# Mutating a minibinder against an archaeal SecB

Target, preprotein translocase subunit SecB from unclassified Candidatus Bathyarchaeota: MMMVPEDAIRVKLLNVAGTRLIGEDAADAQPEFDVKVKLEEIERRTGEAVFNFKMTVNTKPSVVRFDVNGIVNVSGGSEYIEKILQPDPDTKVPSILHRIYQQAFLSFFLLSGIINAPPPPPDLISSSVKSELVQPSEGEEPSK

Starting minibinder, 64 residues: SSEELKLKVITPPPADEEMAKEMEKKVEKVLDILKKQYPDAEFKVTPSEDPENRVEYEFEFKEK

Folding the sequences together gives this model.
């Protein structure tokens, strides 16, 4: 069995934002987090696919929001690319989304410290914590 | 290819001058951490105050 190389999915963050929507509260111990992801394939070549993505993490209740967008380069054949877009049977989340969050976590953590907000946990995407995820959609129209 | 990353913080203004100074220290700490992660990058930190009563910091860096 061939193992998936870790460097086959390369995430590049372009913009990361941490926004406090409401004035500072007394520290809430552990808010729930709502995660939404939009993923769009923008290029396909022999042995490579390129995606852009947008991920939004909101607290419940809505006090803080984190946003990230960027690019993912995937090296591999069509079979591999399809595999990483499929939900993992154990986590229910495509591995490409896990890789995106891994890259974004440090930025979310740093920004949360500035705005006195609890950071989303490092295992948010891969944990058993329930999150609402927007499924990648086929045939979504290109942006303007 | 050259790469740019922008990190942004947007928040209501600190309640008083002491809290504002604490936020500035946290921004400096974040910049120090980013410099360790990207030692060859050029960094700009641009504070901005939106007339709509929001405080904004933007960290922009570009790898050489």
């Amino acid at each position: 069995m061939m193992m998936v190389p870790e460097d086959a999915i390369r995430v590049k963050l372009l913009n990361v934002a941490g926004t406090r929507l409401i004035g500072e509260d007394a520290a809430d111990a552990q808010p729930e987090f709502d995660v939404k992801v939009k993923l769009e394939e923008i290029e396909r070549r022999t042995g490579e696919a390129v995606f852009n993505f947008k991920m939004t993490v909101n607290t419940k209740p809505s006090v803080v929001r984190f946003d990230v967008n960027g690019i993912v380069n995937v090296s591999g054949g069509s079979e591999y690319i399809e595999k990483i877009l499929q939900p993992d049977p154990d986590t229910k989340v495509p591995s490409i989304l896990h890789r995106i969050y891994q890259q974004a976590f440090l930025s979310f953590f740093l920004l949360s410290g500035i705005i006195n907000a609890p950071p989303p946990p490092p295992d948010l995407i891969s944990s058993s914590v329930k999150s609402e995820l927007v499924q990648p959609s086929e045939g979504e129209e290109p942006s303007k | 290819s050259s790469e740019e990353l922008k990190l942004k913080v947007i928040t209501p203004p600190p309640a008083d001058e002491e809290m504002a100074k604490e936020m500035e220290k946290k921004v400096e700490k974040v910049l120090d951490i980013l410099k360790k992660q990207y030692p060859d990058a050029e960094f700009k930190v641009t504070p901005s105050e939106d007339p709509e009563n929001r405080v904004e910091y933007e960290f922009e860096f570009k790898e050489k």

The site combines a strand and a helix of SecB. The binder's first strand pairs with the target strand through backbone hydrogen bonds to L14, V16, G18 and R20. Side chains from the binder's first strand and first helix cover a largely hydrophobic patch on the target helix, including L110, L111, I114 and I115. Every structure and binding effect here is computed, with none measured.

## 1. I10→T/L34→R

Binder I10, in the pairing strand, touches target T19, while L34, in the binder helix, rests on target L110. Predicted binding is essentially unchanged, and the starting design stays. T10 keeps its backbone bonds but loses the T19 contact, and R34 trades its packing for a hydrogen bond to target S107. The new bond may offset the lost packing.

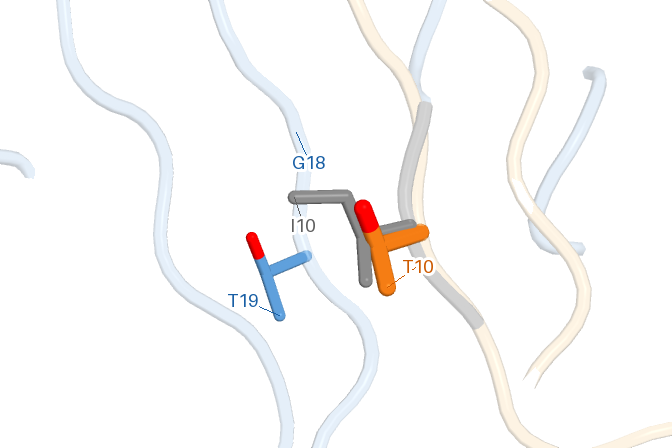
Binder I10→T beside target G18 and T19, with the old side chain gray, the new one orange and target residues blue. Dashes in these pictures mark polar contacts in a single prediction; the description keeps to bonds found in a majority of the models.

## 2. V9→Y/T11→Y

Both binder strand residues face the target helix, V9 meeting L111 and I114, and T11 meeting I115. The candidate shows a large predicted loss. It cannot be placed reliably on the target, possibly because two aromatic rings overfill the space beside the helix.

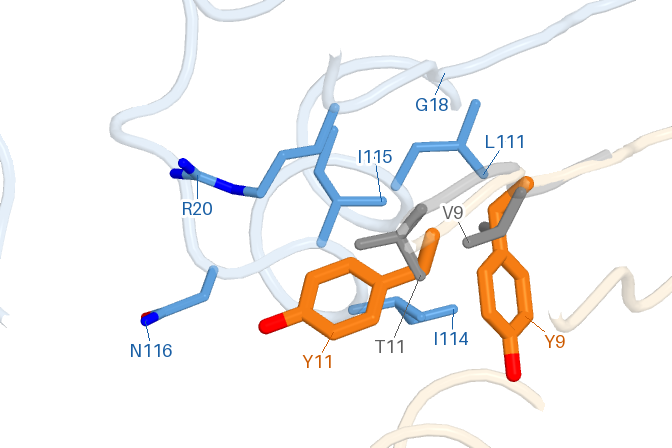
Binder V9→Y/T11→Y with target residues including L111, I114 and I115.

## 3. E4→L/V9→A

In the binder strand, E4 only grazes target L13 and L14, while V9 sits against target L111 and I114. A predicted gain makes this the best design so far, and both mutations carry forward. L4 remains peripheral, A9 touches only I114, and binder L7 loses contact with L111. The contacts offer no clear explanation, though a smaller residue 9 may let the strands settle together more easily.

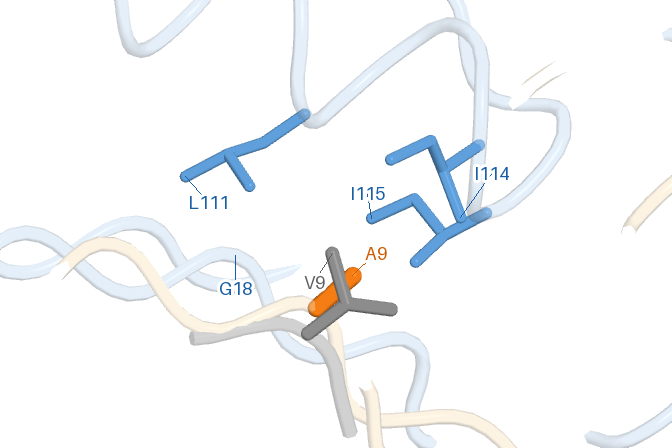
Binder V9→A among target G18, L111, I114 and I115.

## 4. L4→K/L5→Y

Early in the binder strand, L4 brushes target L14, and L5 lies against target L13 and L14. The result is a predicted loss. Y5 keeps L13, gives up L14, reaches target V16 and hydrogen-bonds to target S107. Leucine's shape may suit this spot better, although K4 could also contribute.

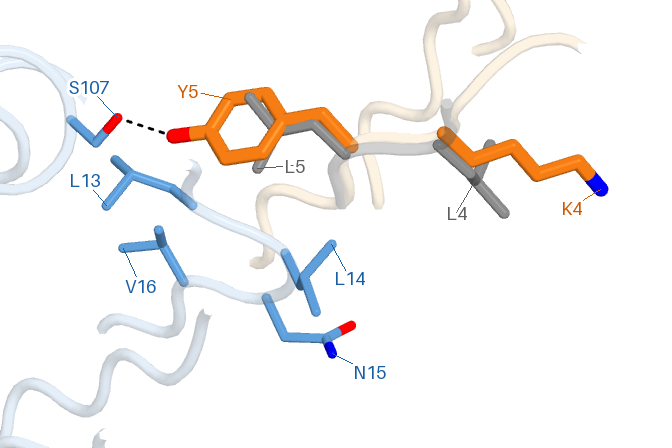
Binder L4→K/L5→Y near target L13, L14, V16 and S107.

## 5. L4→K/I10→V

Binder L4 has only a glancing contact with target L14, and binder I10 leans on target T19. Predicted binding holds level, so neither mutation is kept. K4 stays at the margin, and V10 preserves isoleucine's contacts. Lysine appears tolerated at position 4, which points toward Y5 as the problem in candidate 4.

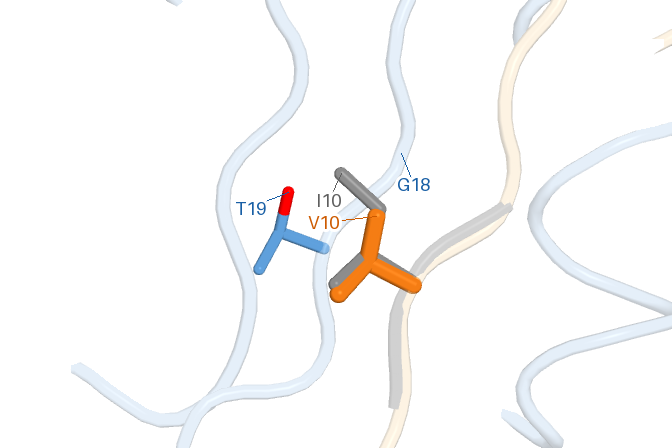
Binder I10→V next to target G18 and T19.

## 6. P47→K/Y57→G

P47 and Y57 belong to the binder's second and third strands, and neither has lasting contact with the target. Replacing them brings a predicted loss. The new residues also stay off the interface, while binder L7 regains target L111. The cost may lie in the binder's own fold, since glycine removes side-chain packing and generally supports strands poorly.

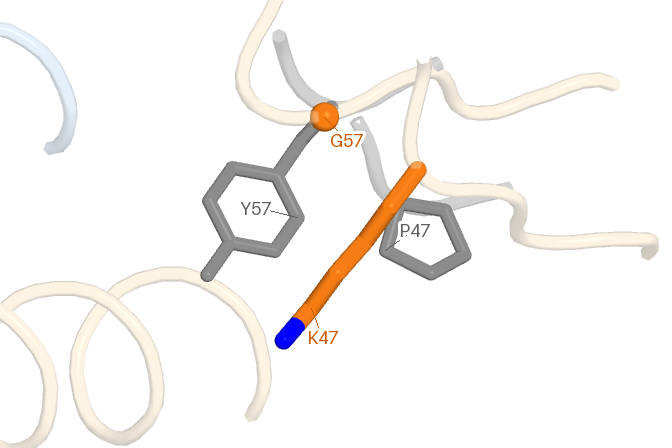
Binder P47→K/Y57→G, with no target residue close enough to draw.

## 7. V30→E/L34→Y

From the binder helix, V30 covers target L110 and I114, and L34 also meets L110. A large predicted loss follows. E30 retains only I114, while Y34 still reaches L110. Binder I33 loses L110, and binder K26 loses its hydrogen bond to the target G113 backbone. A charge against this hydrophobic patch is a likely cost, perhaps compounded by tyrosine's bulk.

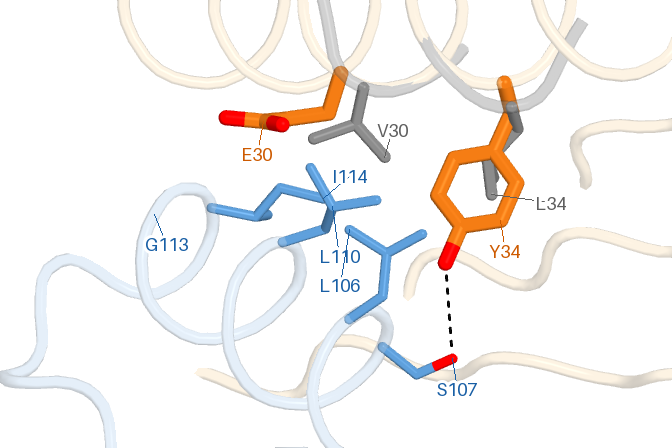
Binder V30→E/L34→Y facing target L106, S107, L110, G113 and I114.

## 8. A9→L/K26→N

Binder A9 and K26 touch target I114 from strand and helix respectively, and K26 also bonds to the target G113 backbone. The predicted loss is large. Yet L9 reaches target L111, I114 and I115, and N26 keeps lysine's contacts. The extra packing may come with crowding, consistent with candidates 2 and 3, but the two mutations are not separated.

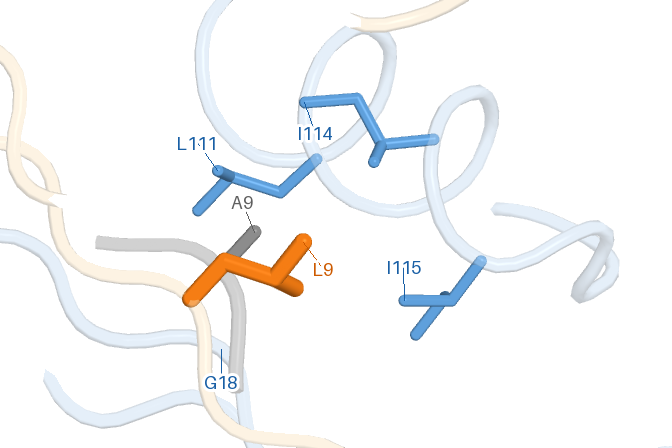
Binder A9→L among target G18, L111, I114 and I115.

## 9. L7→K/I10→T

Midway along the binder strand, L7 contacts target S107 and I10 contacts target T19. This pair gives a large predicted loss, with no dependable bound arrangement. Because T10 is tolerated in candidate 1, K7 is the likelier cause, probably by putting a charge where the partners would bury it.

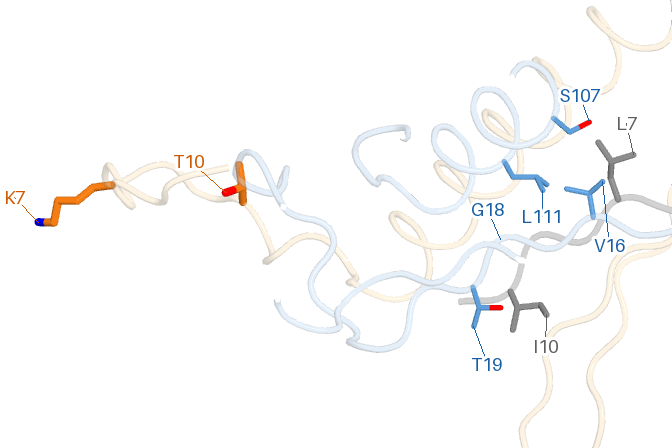
Binder L7→K/I10→T laid onto the earlier design's pose, with target V16, G18, T19, S107 and L111.

## 10. E3→V/L5→K

Binder E3 forms a salt bridge with target K12, and its strand neighbor L5 nestles against target L13 and L14. The calculation returns a predicted loss. V3 touches K12 without the charge pairing, and K5 scarcely reaches either leucine. The lost interactions plausibly outweigh a new hydrogen bond from binder R54 to the target R20 backbone.

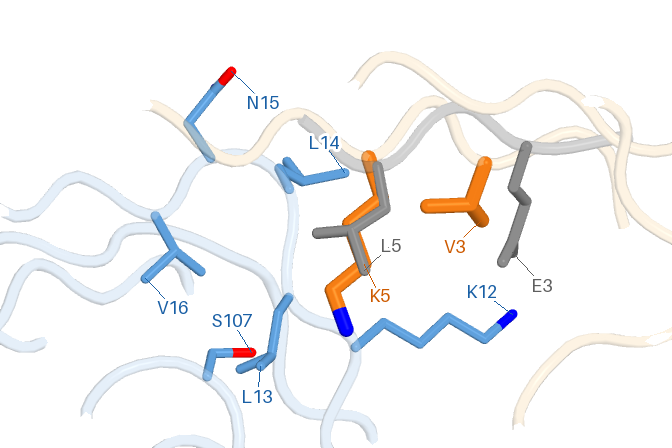
Binder E3→V/L5→K with target residues including K12, L13 and L14.

## 11. I10→M/V27→I

Binder strand residue I10 meets target T19, and binder helix residue V27 meets target I114. Together the mutations produce a predicted loss. Both replacements keep those contacts, and binder L7 regains target L111, so the contacts leave the result unexplained.

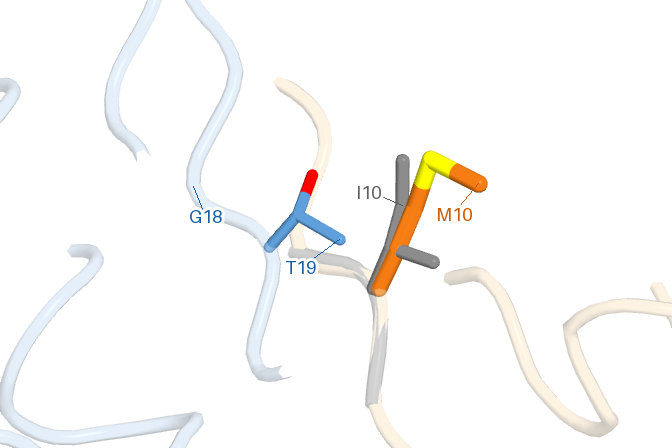
Binder I10→M beside target G18 and T19.

## 12. K8→I/I10→S

Binder K8 makes backbone bonds with target V16 and G18. I10 continues the pairing with target G18 and R20 and touches T19. The outcome is a predicted gain, and both mutations join the best design so far. These contacts all persist, binder L7 recovers target L111, and binder R54 bonds to the R20 backbone, although binder E3 loses its salt bridge. The strand may be seated more favorably, but neither mutation can be credited alone.

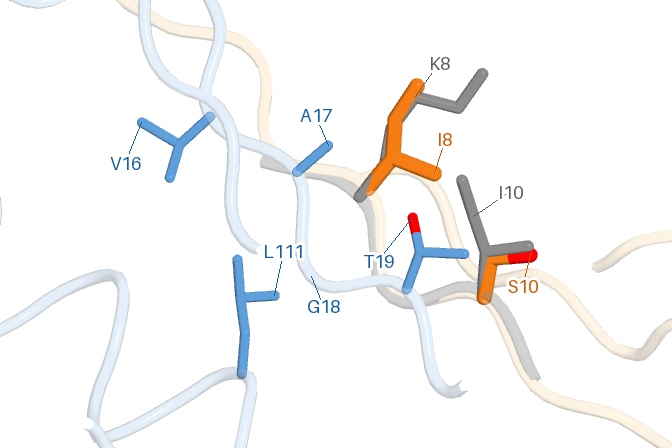
Binder K8→I/I10→S with target V16, A17, G18, T19 and L111.

## 13. E3→H/T11→N

At opposite ends of the binder strand, E3 now hardly reaches target K12, and T11 touches target R20 and I115. This candidate yields a predicted gain and becomes the best design so far. H3 lies against K12 and bonds to the target L13 backbone, while N11 keeps I115 and bonds to the target I114 backbone. Securing both ends may outweigh two lost contacts, binder L7 with target L111 and binder K26 with target G113.

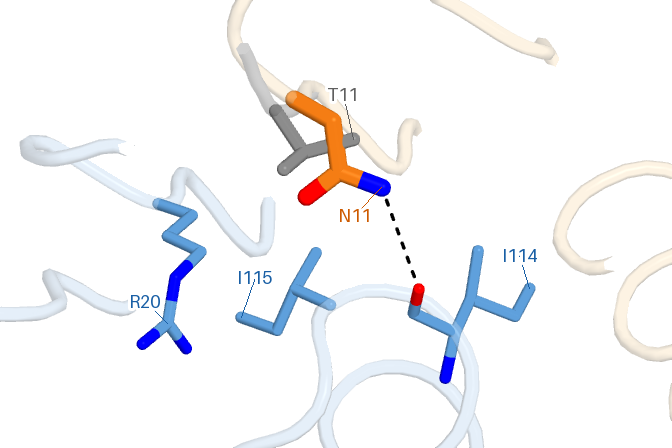
Binder T11→N near target R20, I114 and I115.

## 14. K6→M/R54→T

Binder K6 pairs through its backbone with target L14 and V16, and R54 reaches from a binder loop to the target R20 backbone. The mutations incur a large predicted loss. M6 keeps the pairing, but T54 leaves the interface, binder H3 loses its target contacts, and binder L7 parts from target V16. Loosening at both ends of the paired strands is a plausible cause.

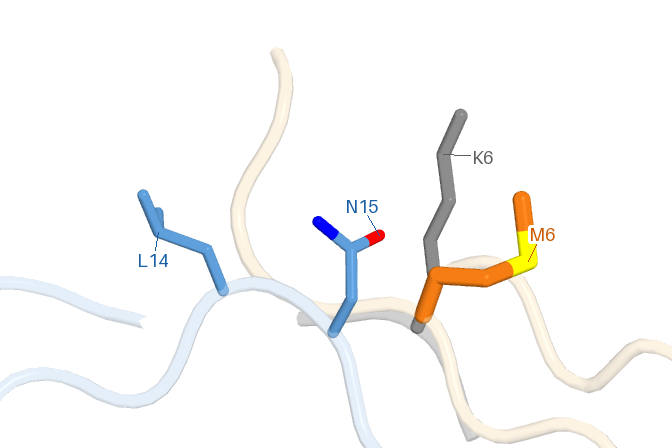
Binder K6→M beside target L14 and N15.

## 15. S10→I/R54→F

Binder S10 pairs with target G18 and R20 and touches T19, while binder R54 bonds to the R20 backbone. There is a predicted loss. I10 keeps serine's contacts, F54 makes no lasting ones, and binder M23 slips off target I114. Phenylalanine cannot supply arginine's hydrogen bond, which may account for part of the cost.

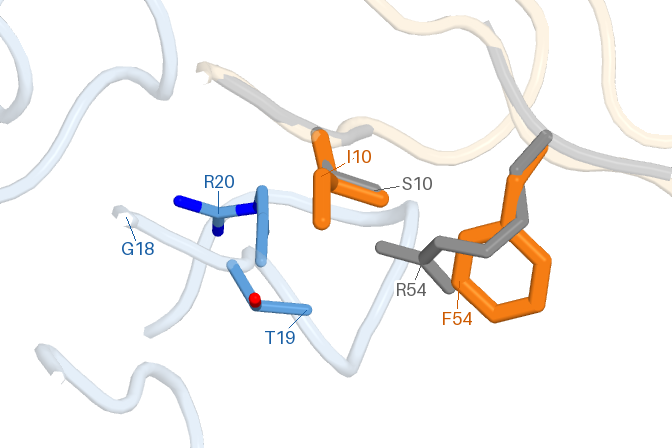
Binder S10→I/R54→F with target G18, T19 and R20.

## 16. S10→I/S48→T

Binder S10 rests on target T19, whereas S48, in a binder loop, has no regular target partner. The comparison shows a predicted loss. Contacts at both positions are unchanged, but binder L7 loses target V16 and binder M23 loses target I114. The repeated M23 change suggests that isoleucine alters how the binder sits.

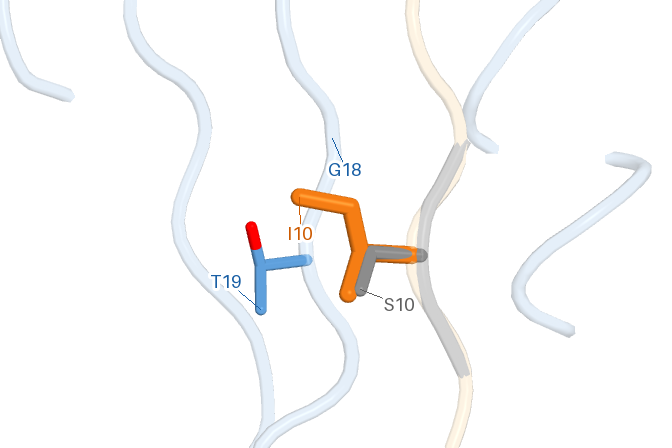
Binder S10→I next to target G18 and T19.

## 17. P12→V/K26→A

P12, in the loop after the binder's first strand, touches target R20. Binder K26 lies on target I114 and hydrogen-bonds to target N116. The pair causes a large predicted loss. V12 adds backbone bonds with target R20 and I22, while A26 keeps only I114. Binder N11 switches its hydrogen bond from I114 to R20, binder L7 leaves target S107, and binder R54 releases R20. Longer strand pairing apparently fails to compensate for lost links to the target helix.

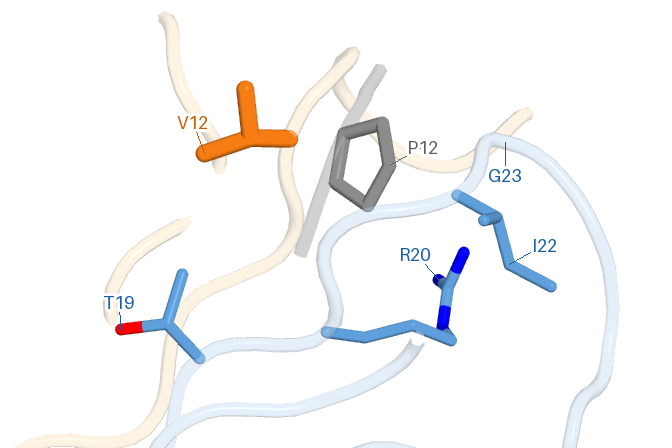
Binder P12→V with target T19, R20, I22 and G23.

## 18. S10→I/E18→K

Binder S10 contacts target T19 within the strand pairing, and E18, in the binder helix, is off the interface. The candidate registers a predicted loss. I10 retains the pairing, K18 finds no stable partner, and binder M23 again loses target I114. Three losses sharing S10→I suggest that serine suits this background better, though the mutation is never tested alone.

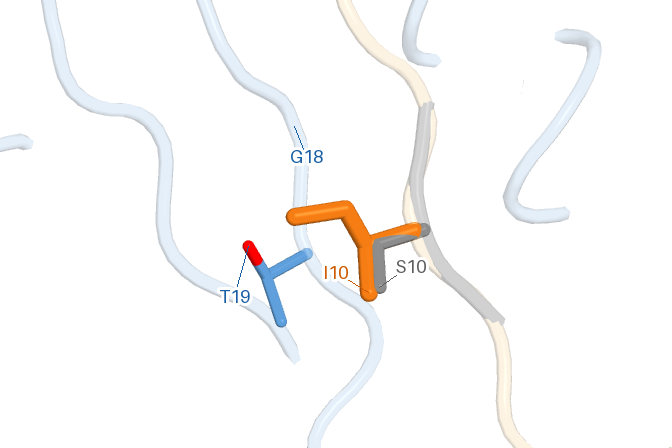
Binder S10→I alongside target G18 and T19.

## The resulting design

Candidate 13 is the best overall. It carries E3→H/E4→L/K8→I/V9→A/I10→S/T11→N, with a large predicted gain over the start and a confidently modelled interface.

Final sequence: SSHLLKLIASNPPPADEEMAKEMEKKVEKVLDILKKQYPDAEFKVTPSEDPENRVEYEFEFKEK

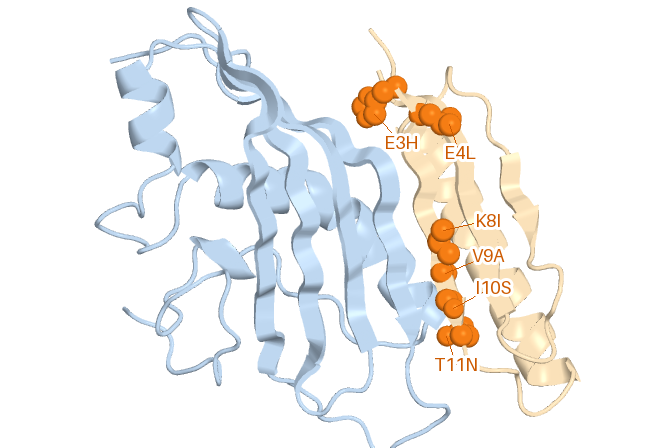
The whole final complex, with the target pale blue, the binder pale orange and side chains that differ from the start as orange spheres.

## What this target wants from a binder

The predictions favor a strand whose positions 6, 8 and 10 pair with the target backbone from L14 to R20, supported by leucines at binder positions 5 and 7. Small side chains appear best at 9 and 10, here alanine and serine next to I8. At the strand's ends, binder H3 and N11 offer side-chain hydrogen bonds to the target backbone. These preferences are inferred from paired mutations.

Over target L110 and I114, the favored binder surface is hydrophobic, built from M23, V27, V30, I33, L34 and F59, though arginine appears tolerated at 34. Binder K26 and R54 add hydrogen bonds through long polar side chains, and binder P12 rests on target R20.

The predictions argue against charges at binder positions 5, 7 and 30, bulk at 9, shortening K26, replacing R54, and glycine in the supporting third strand. Added contacts alone are a poor guide, since both L9 and V12 make them in candidates with large predicted losses.